The surface that this nanobody covers on the DUF465 domain-containing protein from Hyphomonas is largely helical. It offers small alanine and serine side chains, the larger aliphatic groups of leucine and isoleucine, and polar or charged residues that include a histidine. All structures and effects on binding described here are computed predictions, not measurements.

Target sequence: MPPSFQVLIGEFPEAFERILELESVDPDFARLAREYDSINAALQLFETSIDPMPASHQMDLRRRKTYLKHKISTRLAA

Starting nanobody: QVQLQESGGGLVQAGGSLRLSCAASGSTSSIFMVGWYRQAPGKLRELVAAIYTGGFTYYADSVKGRFTISRDNAKNTVYLQMNSLKAEDTAVYYCNAKSKIRGRFYSYWGQGTQVTVSS

Backbone model:
């Protein structure tokens, strides 16, 4: 099982059952969740790497994370 | 484990184009990012472009509008299309893949391919 479920559940704890449902039946939501996981993995890696991520790259990733979080939140509310 | 095989480097005149390829094999399902790095003599290795699971891309400012990273999932291959090449683009280009397995990060490098831009 991909770790994206734990990250998503931690950020949307009230939506636990909805997250599980959507990931199993909605391929578009599953795609959003996988991308969100990859973006979070990149940001986490930045904190542990001795080769630091360029500031512009970090800003782009954080901007993308905010966008994806909004898209996921909208799908959970529908 | 992941093995990366780069190809497509060579000598090209300024203003020309090259396409680099990075073919991945092995345990590729945990890869979340593939990046192209370059290193010129006497300089530090720098990230030039990256593509993430889901298609999000990053470009260094020095290559924006000239380079395009893309992926062919059927071939498990990532490409770097380099247009309008300049002498400053001369470097060894390395493919790098990053994966995360059970909370641990792994980084895999190709052997590098030389790109030389003559003016």
């Amino acid at each position: 099982m991909p770790p994206s479920f734990q990250v998503l559940i931690g950020e949307f704890p009230e939506a636990f059952e909805r997250i599980l449902e959507l990931e199993s039946v909605d391929p578009d939501f599953a795609r959003l969740a996988r991308e969100y996981d990859s973006i979070n993995a990149a940001l986490q890696l930045f904190e542990t790497s001795i080769d630091p991520m360029p500031a512009s790259h970090q800003m782009d990733l954080r901007r993308r994370k905010t966008y994806l979080k909004h898209k996921i939140s909208t799908r959970l509310a529908a | 484990q992941v093995q990366l095989q780069e190809s497509g480097g060579g000598l090209v005149q300024a203003g020309g184009s090259l396409r680099l390829s990075c073919a991945a094999s092995g345990s590729t399902s945990s890869i979340f990012m593939v990046g192209w790095y370059r290193q010129a003599p006497g300089k530090l290795r720098e990230l030039v472009a990256a593509i993430y699971t889901g298609g999000f891309t990053y470009y260094a400012d020095s290559v924006k509008g000239r380079f395009t990273i893309s992926r062919d999932n059927a071939k498990n291959t990532v490409y770097l299309q380099m247009n309008s090449l300049k002498a400053e683009d001369t470097a060894v280009y390395y493919c790098n893949a990053k994966s995360k397995i059970r909370g641990r990060f792994y980084s895999y490098w190709g052997q590098g391919t030389q790109v030389t831009v003559s003016s």

Numbering runs sequentially along each chain and follows no antibody scheme. Each trial makes one or more swaps in the parent, the best binder so far.

## Trial 1: F56Y

Binder Phe56, in CDR2, lies against target Ile39, Asp60, Leu61 and Arg64. With F56Y, the binder is expected to bind about as tightly, so the parent stays. Tyrosine exchanges target Asp60 for Glu35 but keeps the other neighbours, probably because the ring is preserved.

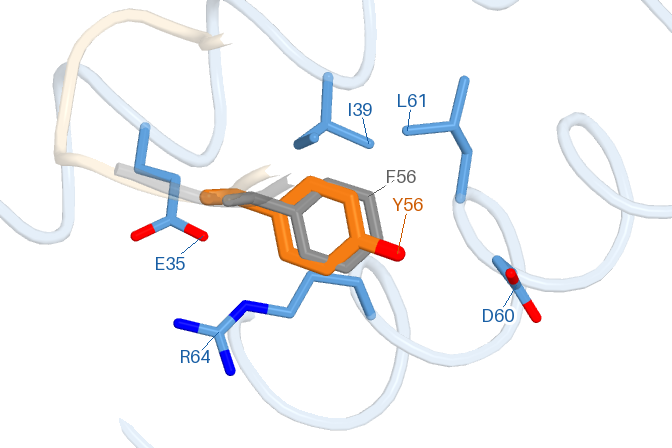
F56Y with target Glu35, Ile39, Asp60, Leu61 and Arg64, showing the old side chain gray, the new orange and the target blue. Throughout, dashed lines are the polar contacts of just the one model drawn; only those that persist from model to model count as bonds in the text.

## Trial 2: Y58L

Binder Tyr58, also in CDR2, rests on target His57. Predicted binding after Y58L remains comparable, and the swap is dropped. Leucine touches target His57, Asp60 and Leu61, but binder Tyr52 and Phe56 lose packing against His57 and Asp60 respectively, which may cancel the gain.

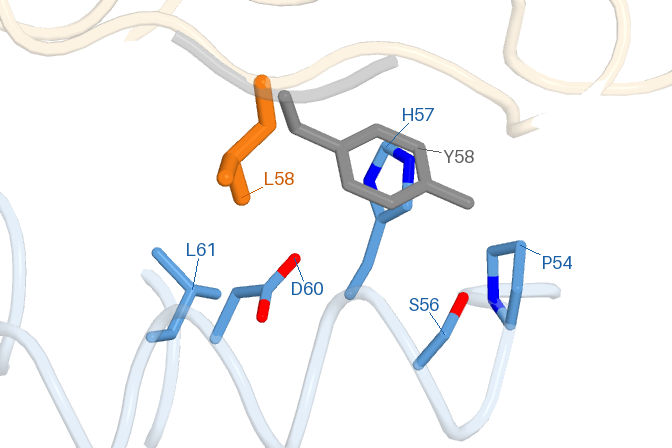
Y58L with target Pro54, Ser56, His57, Asp60 and Leu61.

## Trial 3: Y58S

The same ring on target His57 now gives way to a small polar side chain. Relative to the parent, Y58S makes the modelled interaction stronger, and it is carried forward. Serine touches and hydrogen-bonds to His57, which also gains backbone hydrogen bonds with binder framework residues Leu47 and Ala60 while parting from binder Tyr52. The small hydroxyl-bearing residue seems to settle the histidine against the framework.

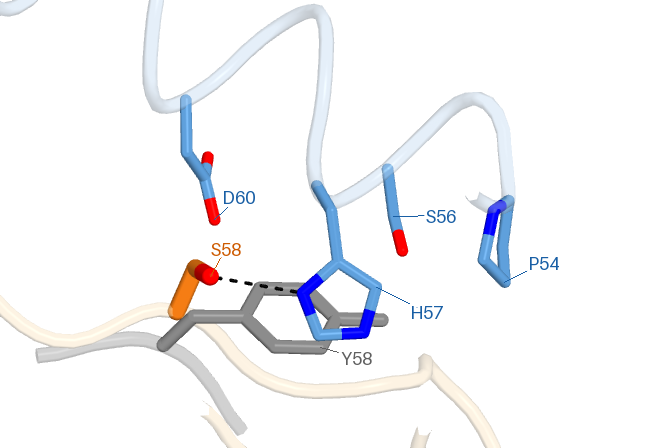
Y58S with target Pro54, Ser56, His57 and Asp60.

## Trial 4: F56Y

In the new parent, binder Phe56 contacts target Asp60, Leu61 and Arg64. The F56Y variant is predicted to perform worse than this parent and is set aside. Tyrosine keeps the leucine and arginine contacts but replaces packing on Asp60 with a hydrogen bond to its backbone. That bond may not repay the cost of stripping water from the hydroxyl here, although the same swap is neutral in the starting design.

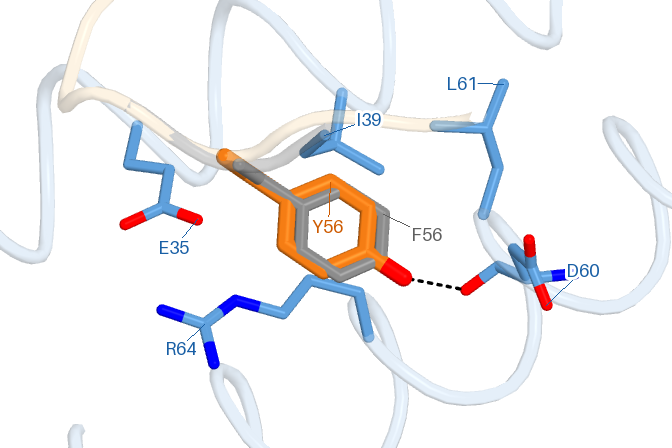
F56Y with target Glu35, Ile39, Asp60, Leu61 and Arg64.

## Trial 5: F56S

Serine removes the binder ring that covers target Asp60, Leu61 and Arg64. The main point about F56S is that it greatly weakens the predicted interaction, and the parent stands. No reliable binding arrangement emerges, suggesting that the ring's broad nonpolar face helps seat the binder.

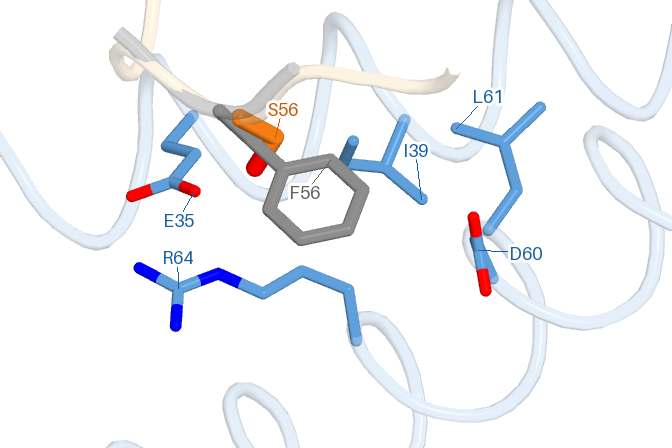
F56S, laid onto the parent's pose, with target Glu35, Ile39, Asp60, Leu61 and Arg64.

## Trial 6: G54L + F56L

Leucines replace two CDR2 residues: Gly54, which grazes target Glu35, and Phe56, on target Asp60, Leu61 and Arg64. The computed outcome of G54L + F56L is a much less stable complex, so neither is kept. The binder cannot be placed with confidence. Loss of the ring, crowding at the former glycine, or both could be responsible.

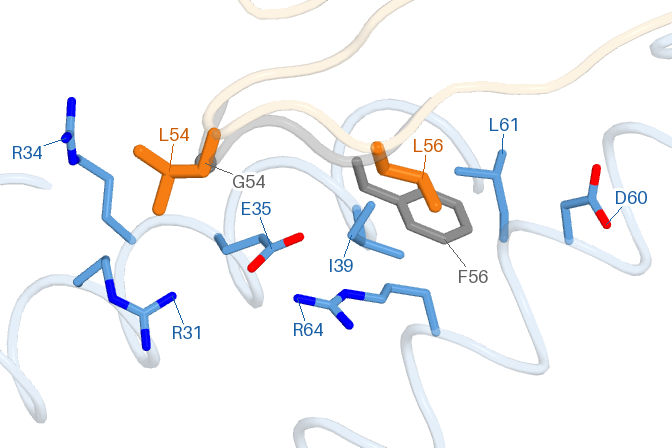
G54L + F56L with target Arg31, Arg34, Glu35, Ile39, Asp60, Leu61 and Arg64.

## Trial 7: S58G + F105D

Binder Ser58 hydrogen-bonds to target His57, while Phe105 in CDR3 covers target Ala41, Gln44 and Leu45. With S58G + F105D, binding is expected to be about as tight, leaving the parent in place. Aspartate retains only Leu45, and glycine scarcely reaches His57. The histidine returns from binder Leu47 and Ala60 to Tyr52, and binder Asp61 gains a hydrogen bond to target Ser56, perhaps offsetting the losses.

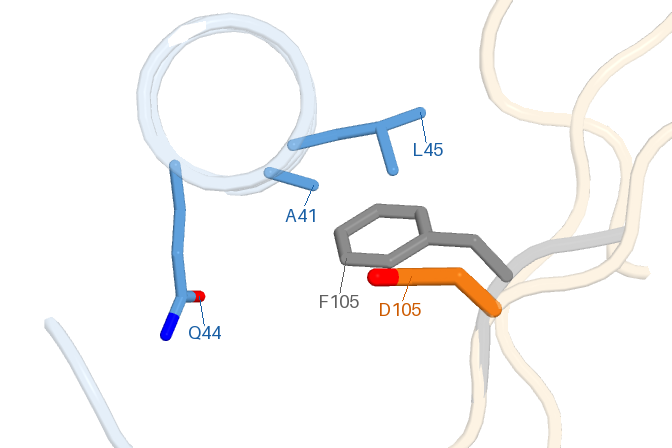
F105D with target Ala41, Gln44 and Leu45.

## Trial 8: K100H

Binder Lys100, in CDR3, hydrogen-bonds to target Gln44. Modelled binding after K100H remains comparable, and lysine is retained. Histidine leans on target Ala41 instead, so the hydrogen bond appears replaceable.

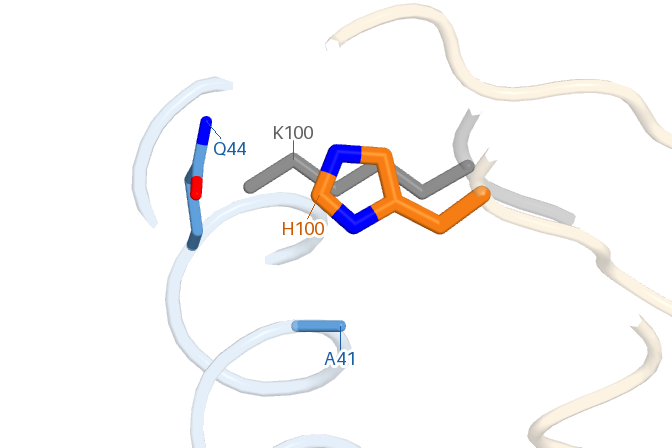
K100H with target Ala41 and Gln44.

## Trial 9: Y59N

Binder Tyr59, in CDR2, makes a backbone hydrogen bond to target Ser56. Y59N makes the predicted interaction neither stronger nor weaker and is not adopted. Asparagine only brushes target Ser56, His57 and Asp60, and binder Leu47 loses its backbone bond to His57. A new hydrogen bond from binder Ser58 to target Asp60 may compensate.

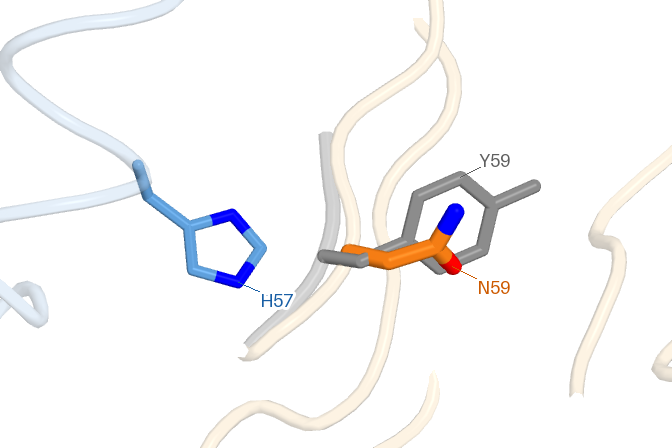
Y59N with target His57.

## Trial 10: F32S

Binder Phe32, in CDR1, sits over target Ser38, Ala41 and Ala42. The F32S variant is predicted to perform far worse than the parent and is discarded. Its position on the target is uncertain. Such small target side chains probably leave a shallow patch that a phenyl ring can cover and serine cannot.

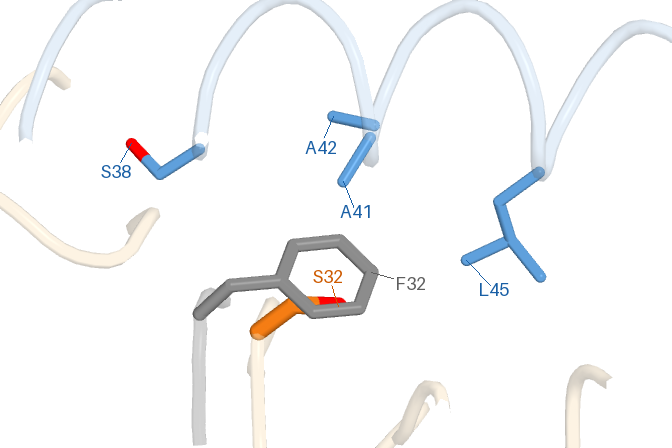
F32S with target Ser38, Ala41, Ala42 and Leu45.

## Trial 11: Y52M

Binder Tyr52, in CDR2, meets target Ile39, Ala42 and Leu61. What matters about Y52M is that it weakens the computed interaction, so tyrosine stays. Methionine keeps these neighbours and adds target Ser38, while binder Ser58 gains target Asp60 and binder Thr53 loses target Arg34. These contacts do not readily explain the decline, though a flexible chain may cost more to immobilize than a ring.

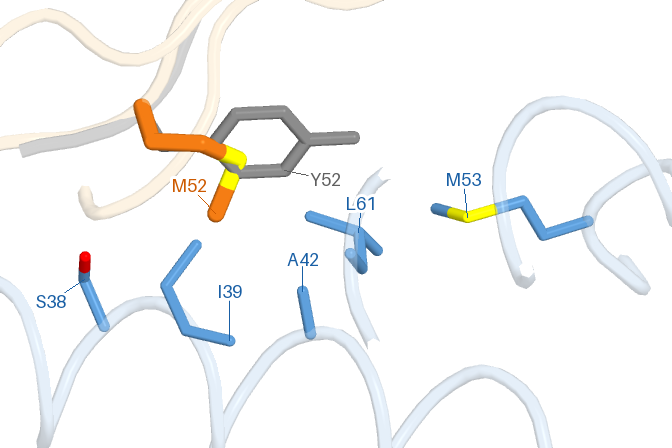
Y52M with target Ser38, Ile39, Ala42, Met53 and Leu61.

## Trial 12: F32Y

This swap adds a hydroxyl to the binder ring over target Ser38, Ala41 and Ala42. The predicted outcome of F32Y is a greatly destabilized complex, and the parent is retained. The ring keeps its neighbours and binder Ser58 gains target Asp60, but backbone hydrogen bonds from binder Thr53 to target Ser38 and binder Leu47 to target His57 disappear. Accommodating the hydroxyl may shift the wider interface.

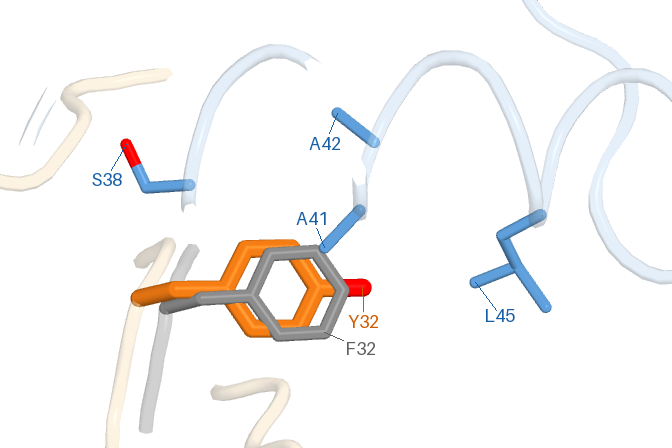
F32Y with target Ser38, Ala41, Ala42 and Leu45.

## Trial 13: S58G + Y59S

Binder Ser58 hydrogen-bonds to target His57, and the adjacent Tyr59 has a backbone bond to target Ser56. With S58G + Y59S, the binder is expected to hold about as tightly, and neither swap is kept. Both new residues merely skim His57. As in trial 7, the histidine trades bonds with binder Leu47 and Ala60 for Tyr52, apparently a workable alternative.

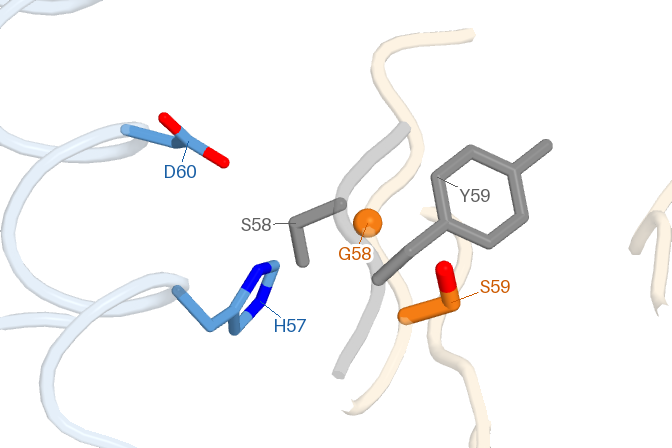
S58G + Y59S with target His57 and Asp60.

## Trial 14: K98V

Binder Lys98, in CDR3, lies against target Leu45 and forms a salt bridge with target Asp51. Predicted binding after K98V improves greatly, and this variant becomes the parent. Valine keeps the leucine contact and gives up the salt bridge. A compact hydrophobic group probably suits this spot better than a flexible chain whose charge is costly to bury.

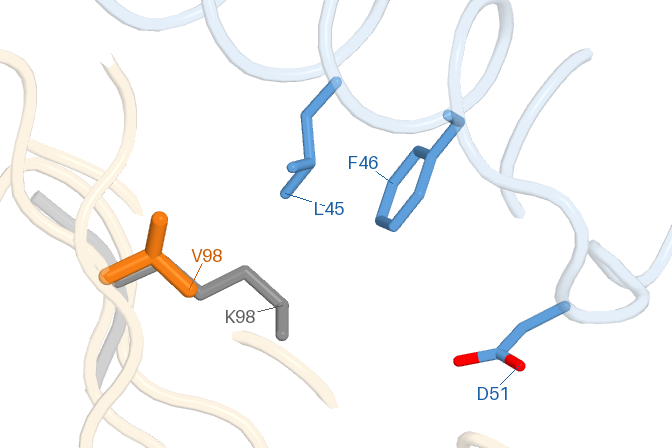
K98V with target Leu45, Phe46 and Asp51.

## Trial 15: G55D + F105L

Binder Gly55, in CDR2, has no consistent target partner, whereas binder Phe105 touches target Ala41, Gln44 and Leu45. Relative to the parent, G55D + F105L makes the modelled interaction stronger, and both are carried forward. Aspartate likewise finds no steady partner, and leucine touches only Leu45.

Elsewhere, binder Met33, Leu44 and Thr53 gain packing on target Leu45, Pro52 and Glu35, respectively. Binder Tyr52 leaves target Ile39, and binder Thr53 and Lys100 lose their respective backbone and side-chain hydrogen bonds to target Ser38 and Gln44. The benefit may come from this repacking, but it cannot be assigned to either swap alone.

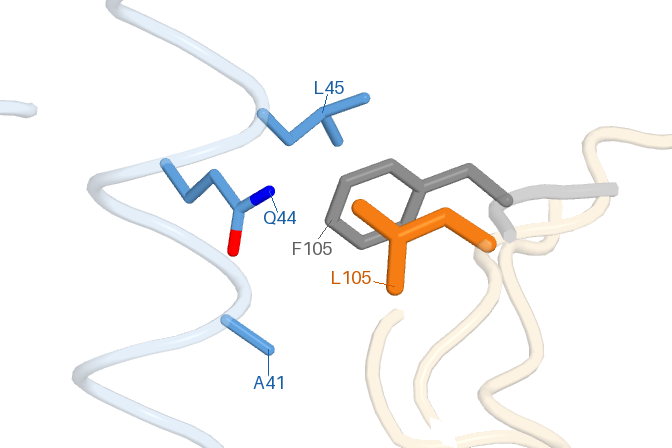
F105L with target Ala41, Gln44 and Leu45.

## Trial 16: L105N

Binder Leu105, against target Leu45, becomes a polar residue of similar size. The L105N variant is predicted to perform on par with the parent, which is kept. Asparagine hardly reaches Leu45, and binder Met33 loses it. Binder Thr53 shifts its packing from target Glu35 to Ser38, which binder Phe32 leaves. Close packing at binder position 105 thus seems dispensable.

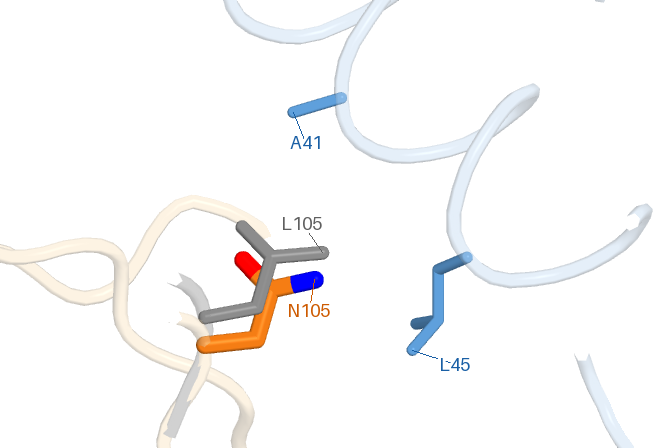
L105N with target Ala41 and Leu45.

## The resulting interface

The best design overall carries G55D + Y58S + K98V + F105L. Its interface is modelled with confidence, and it is predicted to bind far better than the starting nanobody.

Final sequence: QVQLQESGGGLVQAGGSLRLSCAASGSTSSIFMVGWYRQAPGKLRELVAAIYTGDFTSYADSVKGRFTISRDNAKNTVYLQMNSLKAEDTAVYYCNAVSKIRGRLYSYWGQGTQVTVSS

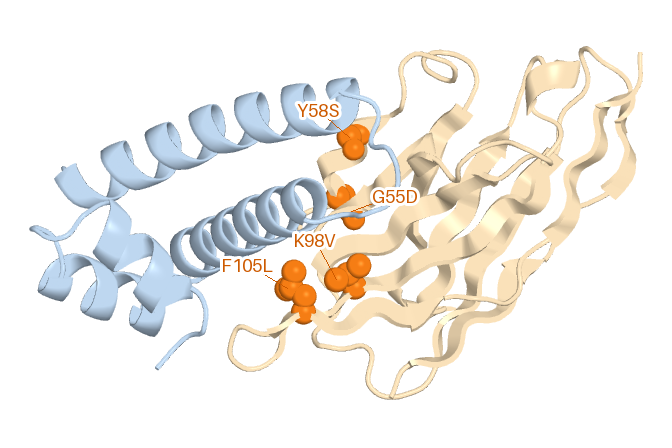
The whole final complex, with the target pale blue, the binder pale orange and side chains that differ from the start as orange spheres.

The predictions favor an aromatic core on the binder: Phe32 over target Ser38, Ala41 and Ala42, Tyr52 against target Ala42 and Leu61, and Phe56 along target Asp60, Leu61 and Arg64. They also favor a compact hydrophobic residue at binder position 98, beside target Leu45, and a small hydrogen-bonding residue at 58, which appears to let target His57 engage the framework. Binder Asp55 and Leu105 are supported as a pair, while positions 59, 100 and 105 tolerate the alternatives tried.

On the binder, the predictions argue against serine in place of either core phenylalanine, methionine at 52, and leucines at 54 and 56 together. Even an added ring hydroxyl is disfavored, strongly at 32, and also at 56 once Ser58 is present.